Cysteine-rich CPXCG protein from Verrucomicrobiota: antibody Fv replacements, variant by variant

The target is the cysteine-rich CPXCG protein from Verrucomicrobiota, and its sequence may be one domain of the whole: MFTTPVTCPSCFQEFEVPAPSFDEVPCDVDYDCEVCCRPLRIFFSEDDGEVIGTAYGLGESGPYG

The starting binder is an antibody Fv, VH plus VL, with residues numbered sequentially along each chain: VH: EVQLVESGGGLVQPGGSLRLSCAASGYTFRRHAIHWVRQAPGKGLEWIGGINPTTGTTIFSPKFKGRFTISADTSKNTAYLQMNSLRAEDTAVYYCARNYKRRGLAYWGQGTLVTVSS VL: DIQMTQSPSSLSASVGDRVTITCRASSSSSSSSVHWYQQKPGKAPKLLIYSNNNLQSGVPSRFSGSRSGTDFTLTISSLQPEDFATYYCQQAYEGITFGQGTKVEIK

Predicted complex (target, then binder):
């Protein structure tokens, strides 16, 4: 199983999440931070041949603006 | 082998400014946040803030809002701490550090000393 | 915001003693991780225990951690001469918060 690191925007701690396959990106999922337990939304995209994840708090503007 | 190396410390007068650098190697720089932590002589660890190089997003301890800024240059694998309006109490060793997964700050540099003195 | 109150601020103990250091969080909102660091003079901190009770790679089994409510403890079951150091707890909720530190001196 492939994972990708994600940084929580609130506690700024890092954790690994399962990465979707390339044919599933771009996509987003709801996820609770593994460290501070705050709810997040993780946006997955392709960058330089890898799937990357960027976490946003539920009240934040994500890549969709 | 993850390495973090701080530089740019030195002697500065009160009211002055200084920019510290954290050169990173041994990993994909923009995929991992960098934190700045300082320690005054004989005192405890104090978290300053951090940056996510992918998004440019920063976070700060409330104590440091407004005087310090954090930035990153992904083309140089380097994070920066800009310190303005320095005071004697800012005298400290400044570290950069990085998480290892959810294990907290597993990777630290050796620190760079900033001395604020007239 | 969360404050971490660490106690004692310092202690002296003999080789072979059991040593306990406590951090208390100001809020129970952190159902998550407290990490423990060891720092020797002139050196950067070293991660000892992550997520309350997990030993970091290379850390001797005499170190352990536990949690009871908002109280988090680090225990050294049989103190060794190389354990002379200052110990810090760390929690993350809105950014990172360190405890004030506990200096352990060997008699």
């Amino acid at each position: 199983m492939f994972t990708t690191p994600v940084t929580c925007p609130s506690c700024f701690q890092e954790f690994e999440v399962p990465a979707p396959s390339f044919d599933e990106v771009p996509c987003d999922v709801d996820y609770d931070c593994e460290v501070c337990c705050r709810p997040l939304r993780i946006f997955f995209s392709e960058d330089d041949g890898e799937v990357i994840g960027t976490a946003y708090g539920l009240g934040e503007s994500g890549p969709y603006g | 082998e993850v390495q973090l190396v701080e530089s740019g410390g030195g002697l500065v007068q009160p009211g002055g400014s200084l920019r510290l650098s954290c050169a990173a190697s041994g990993y994909t720089f923009r995929r991992h946040a960098i934190h700045w932590v300082r320690q005054a002589p004989g005192k405890g660890l104090e978290w300053i803030g951090g940056i996510n190089p992918t998004t440019g997003t920063t976070i700060f301890s409330p104590k440091f809002k407004g005087r310090f800024t954090i930035s990153a240059d992904t083309s140089k694998n380097t994070a920066y701490l800009q310190m303005n309006s320095l005071r004697a109490e800012d005298t400290a060793v400044y570290y950069c550090a990085r998480n290892y997964k959810r294990r907290g700050l597993a990777y630290w540099g050796q620190g760079t000393l900033v001395t604020v003195s007239s | 915001d969360i404050q971490m109150t660490q106690s004692p601020s310092s202690l002296s103990a003999s080789v072979g003693d059991r040593v306990t250091i406590t951090c208390r969080a100001s809020s129970s909102s952190s159902s998550s991780s407290v990490h423990w660091y060891q720092q020797k003079p002139g050196k950067a901190p070293k991660l000892l225990i992550y997520s309350n009770n997990n030993l970091q790679s290379g850390v001797p089994s005499r170190f352990s951690g536990s949690r009871s409510g908002t109280d988090f403890t680090l225990t050294i079951s049989s103190l060794q001469p190389e354990d002379f150091a200052t110990y810090y707890c760390q929690q993350a909720y809105e950014g990172i918060t360190f405890g004030q530190g506990t200096k352990v001196e060997i008699k």

Every structure and every change in binding described here is computed by a model; none has been measured.

The first variant carries four replacements: in VH, threonine 57 to arginine, lysine 101 to serine and arginine 102 to lysine; in VL, glutamate 94 to aspartate. Together they are predicted to be beneficial, so this variant becomes the incumbent. VH Thr57, in CDR-H2, only packs against the target's Phe12, while Arg57 reaches Pro9 as well and forms a salt bridge with the target's Glu60. In CDR-H3, Lys101 packs on the target's Glu16; Ser101 still does, and its backbone now hydrogen-bonds to Glu14. Lys102 keeps the backbone pairing with Glu14 that Arg102 had, and adds a salt bridge with Glu34. In CDR-L3, VL Asp94 holds the same salt bridge with the target's Arg38 as Glu94 did. One loss is the backbone hydrogen bond between VL Gly95 and the target's Ser10. The extra charge pairing on an acidic target may well help, but the four changes arrive together and none can be credited alone.

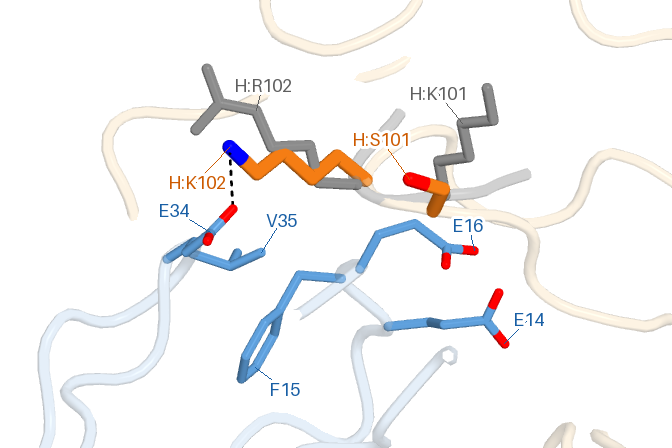
Close-up of VH arginine 102 to lysine and lysine 101 to serine, old side chains gray, new ones orange, and the target's Glu14, Phe15, Glu16, Glu34 and Val35 blue. Here and below, any dashes link polar atoms that lie close in one sampled model; the text follows the consensus of the predictions, so the two can differ.

Next comes a single replacement in CDR-H1, VH alanine 33 to asparagine. Predicted affinity is lower, and the incumbent stays. This is less obvious than it sounds, because Ala33 merely packs on the target's Phe12, whereas Asn33 packs on Thr7 and Phe12, hydrogen-bonds to Thr7 and makes a backbone hydrogen bond to Glu14. More contacts, then, but a weaker prediction. A plausible reason is that placing a larger, polar side chain against an aromatic ring costs more than the new bonds return.

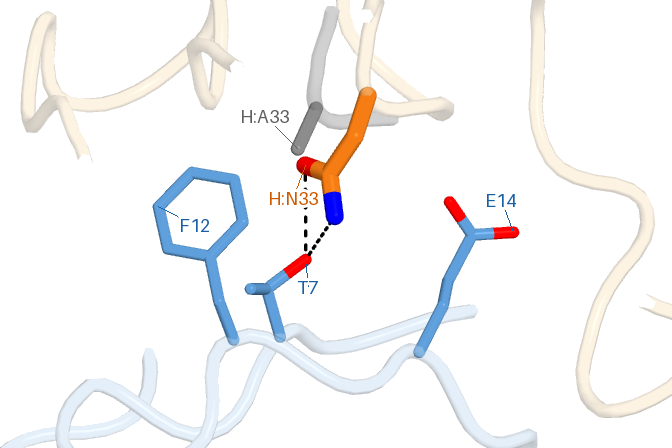
Close-up of VH alanine 33 to asparagine, with the target's Thr7, Phe12 and Glu14.

VH lysine 102 to arginine, in CDR-H3, is predicted to be neutral, and the incumbent is kept. Lys102 pairs backbone to backbone with the target's Glu14, packs on Phe15 and Glu34, and forms a salt bridge with Glu34. Arg102 keeps the salt bridge and the Phe15 packing but loses the modelled backbone pairing. Since both side chains carry a positive charge, the shared salt bridge with Glu34 probably accounts for the similar result.

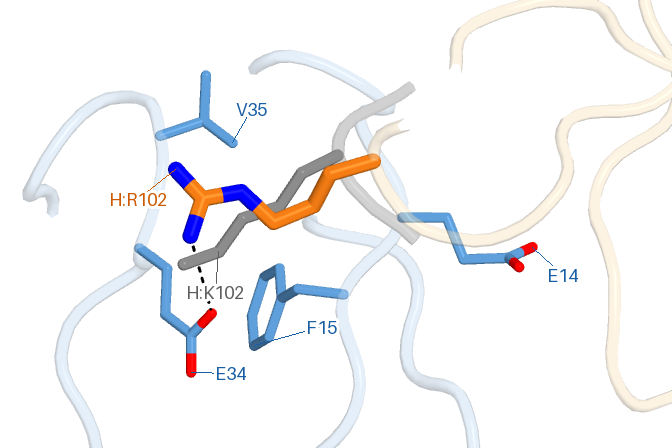
Close-up of VH lysine 102 to arginine, with the target's Glu14, Phe15, Glu34 and Val35.

With VH threonine 54 to serine, in CDR-H2, the predicted effect is positive, and this variant takes over as the incumbent. The local contacts do not explain it: Thr54 only grazes the target's Ile52 and Thr54, and Ser54 only grazes Thr54. The other differences lie away from the replacement, with VH Thr28 now packing on the target's Glu50 and the VL Gly95 backbone hydrogen-bonding to Cys11 and Gln13. Whether the smaller side chain brings those about is not something the model shows.

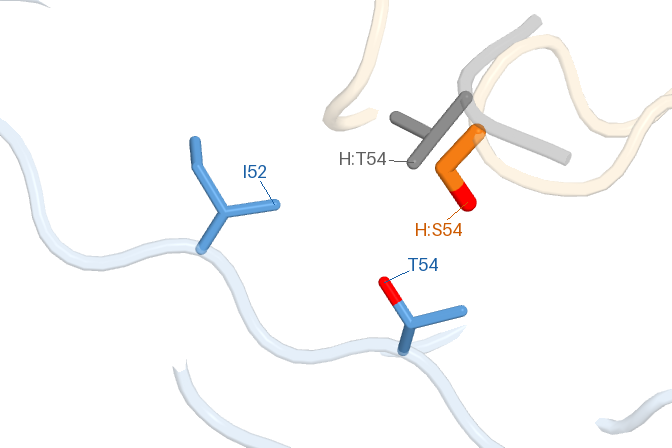
Close-up of VH threonine 54 to serine, with the target's Ile52 and Thr54.

VH arginine 57 to proline, in CDR-H2, makes the modelled interaction far weaker, so the incumbent stands. Arg57 does several jobs at once: its side chain hydrogen-bonds to the backbone of the target's Pro9, packs on Pro9 and Phe12, and forms a salt bridge with Glu60. Pro57 has no lasting contact with the target, and nearby VH Asn52 also stops packing on Phe12. Proline has neither the charge nor the reach to replace arginine here, which is the likely reason for so large a drop.

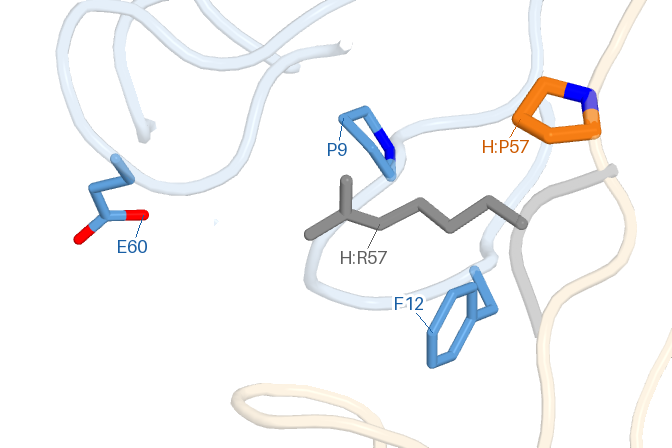
Close-up of VH arginine 57 to proline, with the target's Pro9, Phe12 and Glu60.

Over in VL, serine 31 to phenylalanine, in CDR-L1, is predicted to be deleterious, and the incumbent does not change. Ser31 uses its side chain to hydrogen-bond to the backbone of the target's Val35. Phe31 cannot do that and packs on Cys37 instead, while VL Gly95 loses its backbone hydrogen bond to Gln13. The likely reading is that a bulky aromatic ring is a poor trade for a small polar group at this spot.

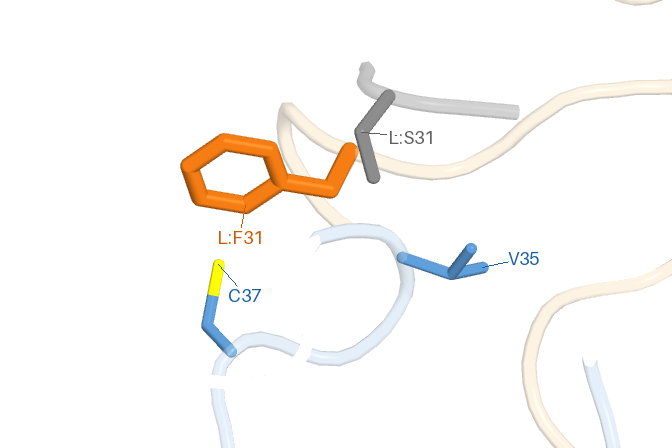
Close-up of VL serine 31 to phenylalanine, with the target's Val35 and Cys37.

Three replacements come together in the following variant: VH arginine 30 to glycine, VH arginine 57 to threonine and VL isoleucine 96 to threonine. Predicted affinity is lower, and the incumbent remains. Arg30, in CDR-H1, packs on the target's Asp47 and forms a salt bridge with it; Gly30 has no side chain to do either. Thr57 just brushes Phe12, so the links to Pro9 and Glu60 go. VL residue 96 sits lightly against Gln13 in both versions, with Thr96 also close to Cys11. Losing two positive charges that face acidic residues probably hurts, though the variant cannot say how the blame divides.

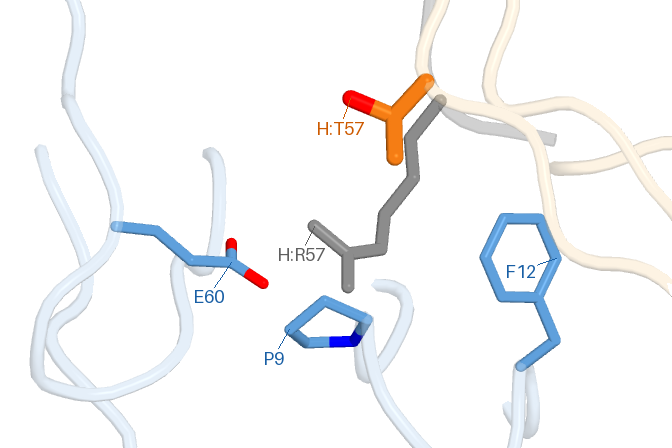
Close-up of VH arginine 57 to threonine, with the target's Pro9, Phe12 and Glu60.

VH isoleucine 59 to tyrosine, in CDR-H2, leaves predicted affinity about where it was, and the incumbent is retained. Ile59 packs on the target's Phe12; Tyr59 does too and extends to Pro9. Elsewhere contacts are both gained and lost, including those of VH Thr28 with Glu50. Both side chains can offer a nonpolar surface to Phe12, which fits a neutral result.

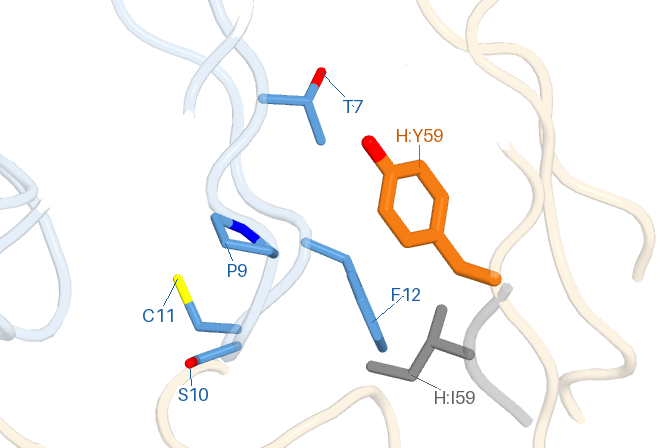
Close-up of VH isoleucine 59 to tyrosine, with the target's Thr7, Pro9, Ser10, Cys11 and Phe12.

VH asparagine 52 to tryptophan, also in CDR-H2, is another replacement with little predicted effect either way, so the incumbent carries on. Asn52 packs on the target's Phe12, while Trp52 packs on Thr7 and Pro9. VH Arg31 meanwhile picks up hydrogen bonds to Thr3 and Thr4 but gives up its contacts with Glu50 and Val51. The larger aromatic surface seems to buy nothing overall, perhaps because it exchanges one set of contacts for another.

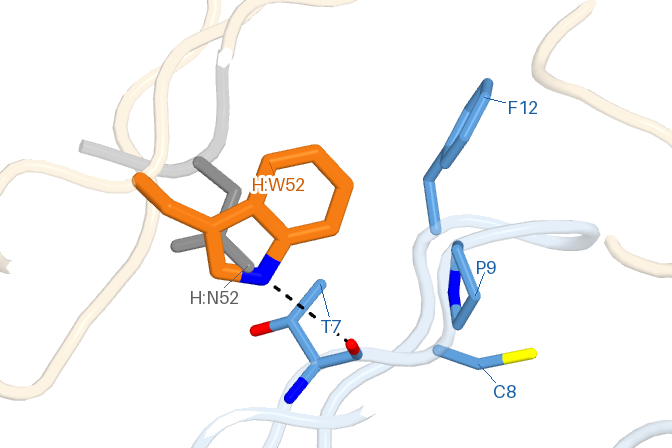
Close-up of VH asparagine 52 to tryptophan, with the target's Thr7, Cys8, Pro9 and Phe12.

Another group of four follows: in VH, glycine 50 to serine, asparagine 52 to arginine and threonine 58 to lysine; in VL, tyrosine 93 to leucine. The predicted effect is strongly negative, and the incumbent stays. Before the change, Asn52 packs on the target's Phe12, Gly50 and Thr58 lie lightly against the same ring, and VL Tyr93 packs on Val35 and Cys36. Afterwards the model cannot place the binder reliably, so there are no new contacts worth interpreting. Added bulk and charge around Phe12 may be to blame, but the four cannot be separated.

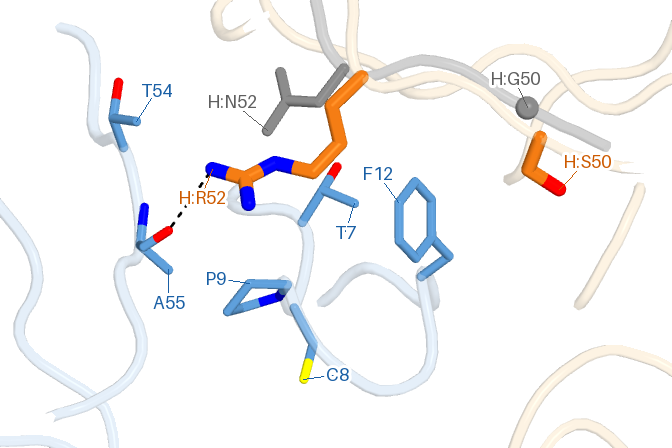
Close-up of VH asparagine 52 to arginine and glycine 50 to serine, with the target's Thr7, Cys8, Pro9, Phe12, Thr54 and Ala55.

VH serine 101 to lysine, in CDR-H3, gives a weaker modelled interaction, and the incumbent holds. Both residues make the backbone hydrogen bond to the target's Glu14, and Lys101 also packs on Glu16. What disappears lies elsewhere: VH Thr28 no longer packs on Glu50, and the VL Gly95 backbone loses its bonds to Cys11 and Gln13. A positive charge beside Glu16 might be expected to help, yet no salt bridge is modelled, and the long side chain may simply fit less well than serine.

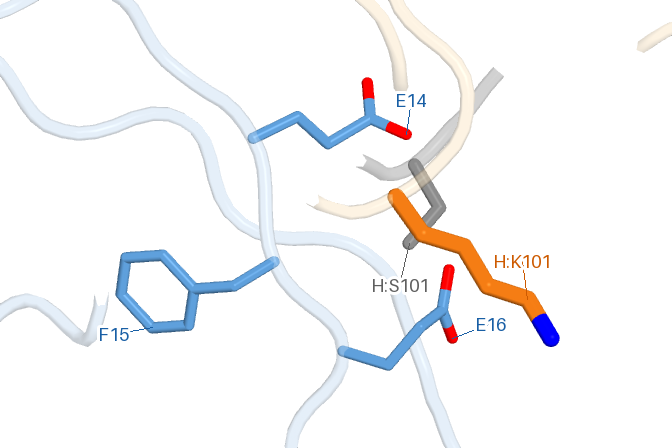
Close-up of VH serine 101 to lysine, with the target's Glu14, Phe15 and Glu16.

VH asparagine 52 to glutamate is predicted to be beneficial, and the resulting variant is the new incumbent. The direct contact hardly differs, since Asn52 and Glu52 both pack on the target's Phe12. Around it, the side chain of VH Arg57 now hydrogen-bonds to the backbone of Ala55, VH His35 to the backbone of Phe12, and VH Asn99 to Gln13. Against that, VH Thr28 loses its contacts with Glu50 and Arg31 its bond to Val51. The gain goes with this rearrangement, but the contacts do not show why glutamate would cause it.

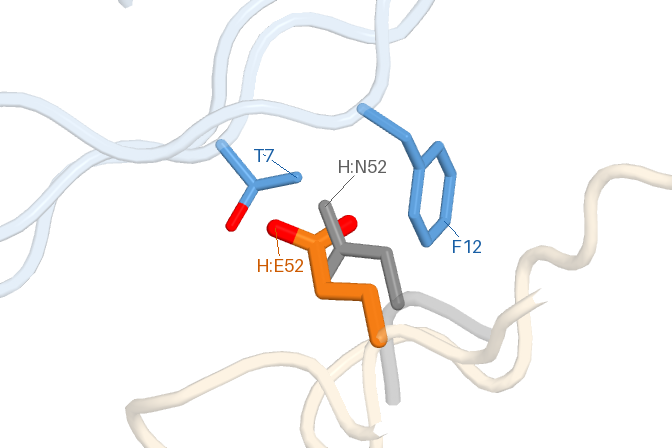
Close-up of VH asparagine 52 to glutamate, with the target's Thr7 and Phe12.

Then come VH arginine 30 to lysine, VH serine 101 to methionine, VL tyrosine 93 to phenylalanine and VL aspartate 94 to glutamate, all in one variant. Predicted affinity is much lower, and the incumbent is unchanged. Two contacts survive: Lys30 keeps the salt bridge with the target's Asp47, and Glu94 the one with Arg38. Met101, however, loses the backbone hydrogen bond to Glu14 and packs on Glu16, and Phe93 loses the backbone hydrogen bond to Arg38 along with firm packing on Cys36 and Arg38. A greasy methionine against a charged glutamate looks like a poor match, though its share of the loss is unknown.

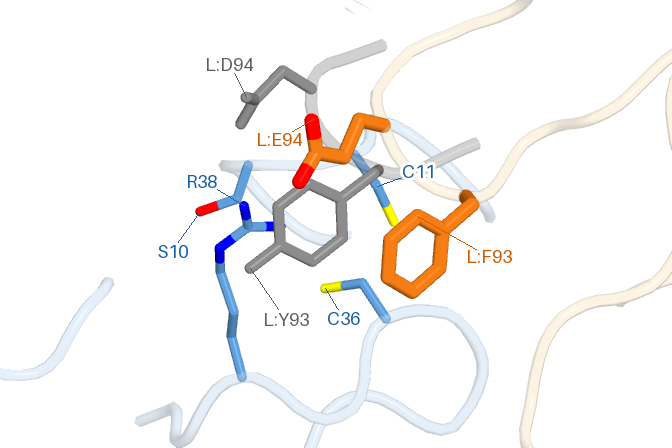
Close-up of VL tyrosine 93 to phenylalanine and aspartate 94 to glutamate, with the target's Ser10, Cys11, Cys36 and Arg38.

VH arginine 31 to lysine, in CDR-H1, is predicted to be neutral, leaving the incumbent in place. Both residues pack on the target's Pro5 and Ile52 and form a salt bridge with Glu50. With Lys31 present, neighboring VH Arg30 also forms a salt bridge with Glu50 and hydrogen-bonds to the backbone of Asp47, while VH Lys102 stops packing on Phe15. The positive charge is preserved, which likely explains the even result.

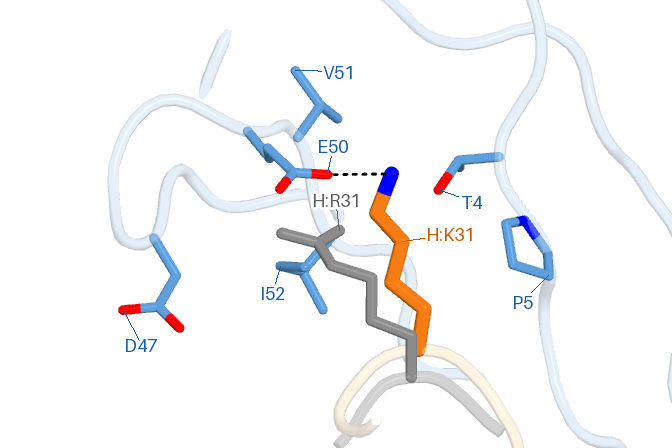
Close-up of VH arginine 31 to lysine, with the target's Thr4, Pro5, Asp47, Glu50, Val51 and Ile52.

VH threonine 55 to aspartate, in CDR-H2, is predicted to be strongly deleterious, and the incumbent remains. The contacts give little warning: Thr55 lies lightly against the target's Thr54, Asp55 does the same and also nears Tyr56, and VH Glu52 even gains a hydrogen bond to Thr7. One possible cause is that the new negative charge has no positive partner on the target.

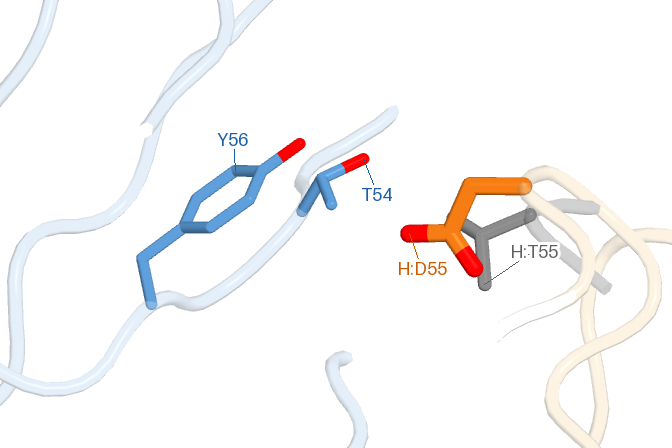
Close-up of VH threonine 55 to aspartate, with the target's Thr54 and Tyr56.

The next variant joins VH arginine 31 to methionine, VH glycine 50 to arginine, VH serine 101 to glutamate and VL serine 31 to leucine. The modelled interaction becomes much weaker, and the incumbent stays. Met31 still packs on the target's Pro5 and Ile52 but cannot form the salt bridge with Glu50. Glu101 loses the backbone hydrogen bond to Glu14 and puts a negative charge near Glu16. VL Leu31 gives up the hydrogen bond to Val35, and with Arg50 in place VH Ala33 and His35 no longer pack on Phe12. Lost and repelling charges are likely contributors, in proportions that cannot be known.

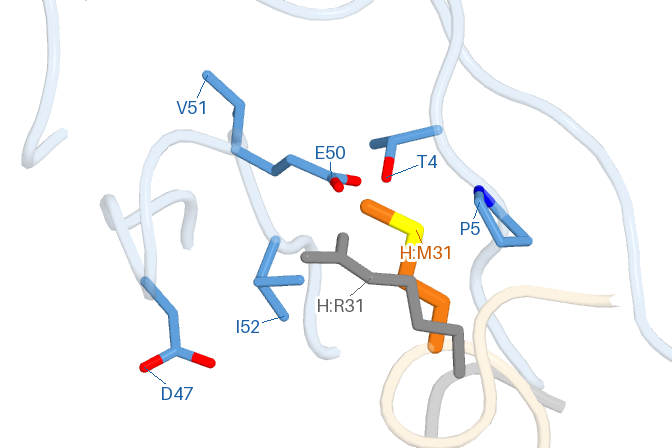
Close-up of VH arginine 31 to methionine, with the target's Thr4, Pro5, Asp47, Glu50, Val51 and Ile52.

VH arginine 31 to lysine returns, now joined by VL serine 31 to alanine and VL isoleucine 96 to valine. The set is predicted to be beneficial and becomes the incumbent. Lys31 again keeps the salt bridge with the target's Glu50, and VH Arg30 again bonds to both Glu50 and Asp47. VL Ala31 loses the hydrogen bond to Val35 and has no steady contact, while Val96 rests lightly near Cys11 and Gln13. Because the lysine alone is neutral, the gain seems to need one or both VL replacements, yet their contacts do not reveal how.

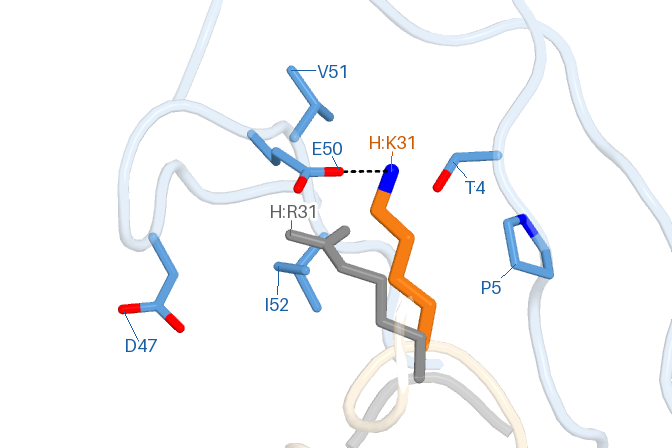
Close-up of VH arginine 31 to lysine, with the target's Thr4, Pro5, Asp47, Glu50, Val51 and Ile52.

That variant is the best overall, with predicted affinity far higher than the starting design's: VH: EVQLVESGGGLVQPGGSLRLSCAASGYTFRKHAIHWVRQAPGKGLEWIGGIEPSTGRTIFSPKFKGRFTISADTSKNTAYLQMNSLRAEDTAVYYCARNYSKRGLAYWGQGTLVTVSS VL: DIQMTQSPSSLSASVGDRVTITCRASSSSSASSVHWYQQKPGKAPKLLIYSNNNLQSGVPSRFSGSRSGTDFTLTISSLQPEDFATYYCQQAYDGVTFGQGTKVEIK

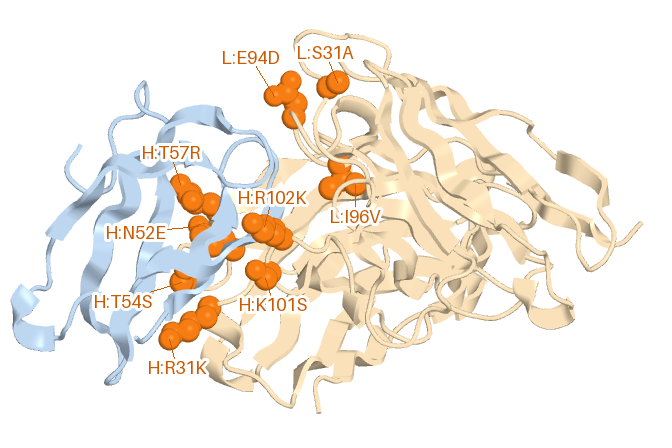
The whole final complex, target pale blue and binder pale orange, with the side chains that differ from the start shown as orange spheres.

Taken together, the predictions favor a binder that meets this target's acidic residues with positive charge. VH 31 wants lysine or arginine facing Glu50, and VH 102 accepts either one facing Glu34. VH 30 seems best left as arginine, near Asp47 and Glu50, though it was only changed alongside other residues. At VH 57 arginine is favored and proline is clearly poor; threonine appears weaker, but only in mixed variants. Around the target's Phe12, VH 33 should stay small, as alanine, while VH 59 tolerates isoleucine or tyrosine. VH 52 does best as glutamate, with asparagine and tryptophan about equal behind it. Serine is preferred at VH 54 and also at VH 101, where lysine is worse and both methionine and glutamate appear only in variants that do badly. Aspartate at VH 55 is best avoided, and probably any replacement of VH Gly50. In VL, position 31 favors a small residue over phenylalanine, Tyr93 looks worth keeping, and an acidic residue at 94 pairs with the target's Arg38; these last two rest on grouped changes. The broader lesson is to match charge and size first, and not to assume that more modelled contacts mean tighter predicted binding.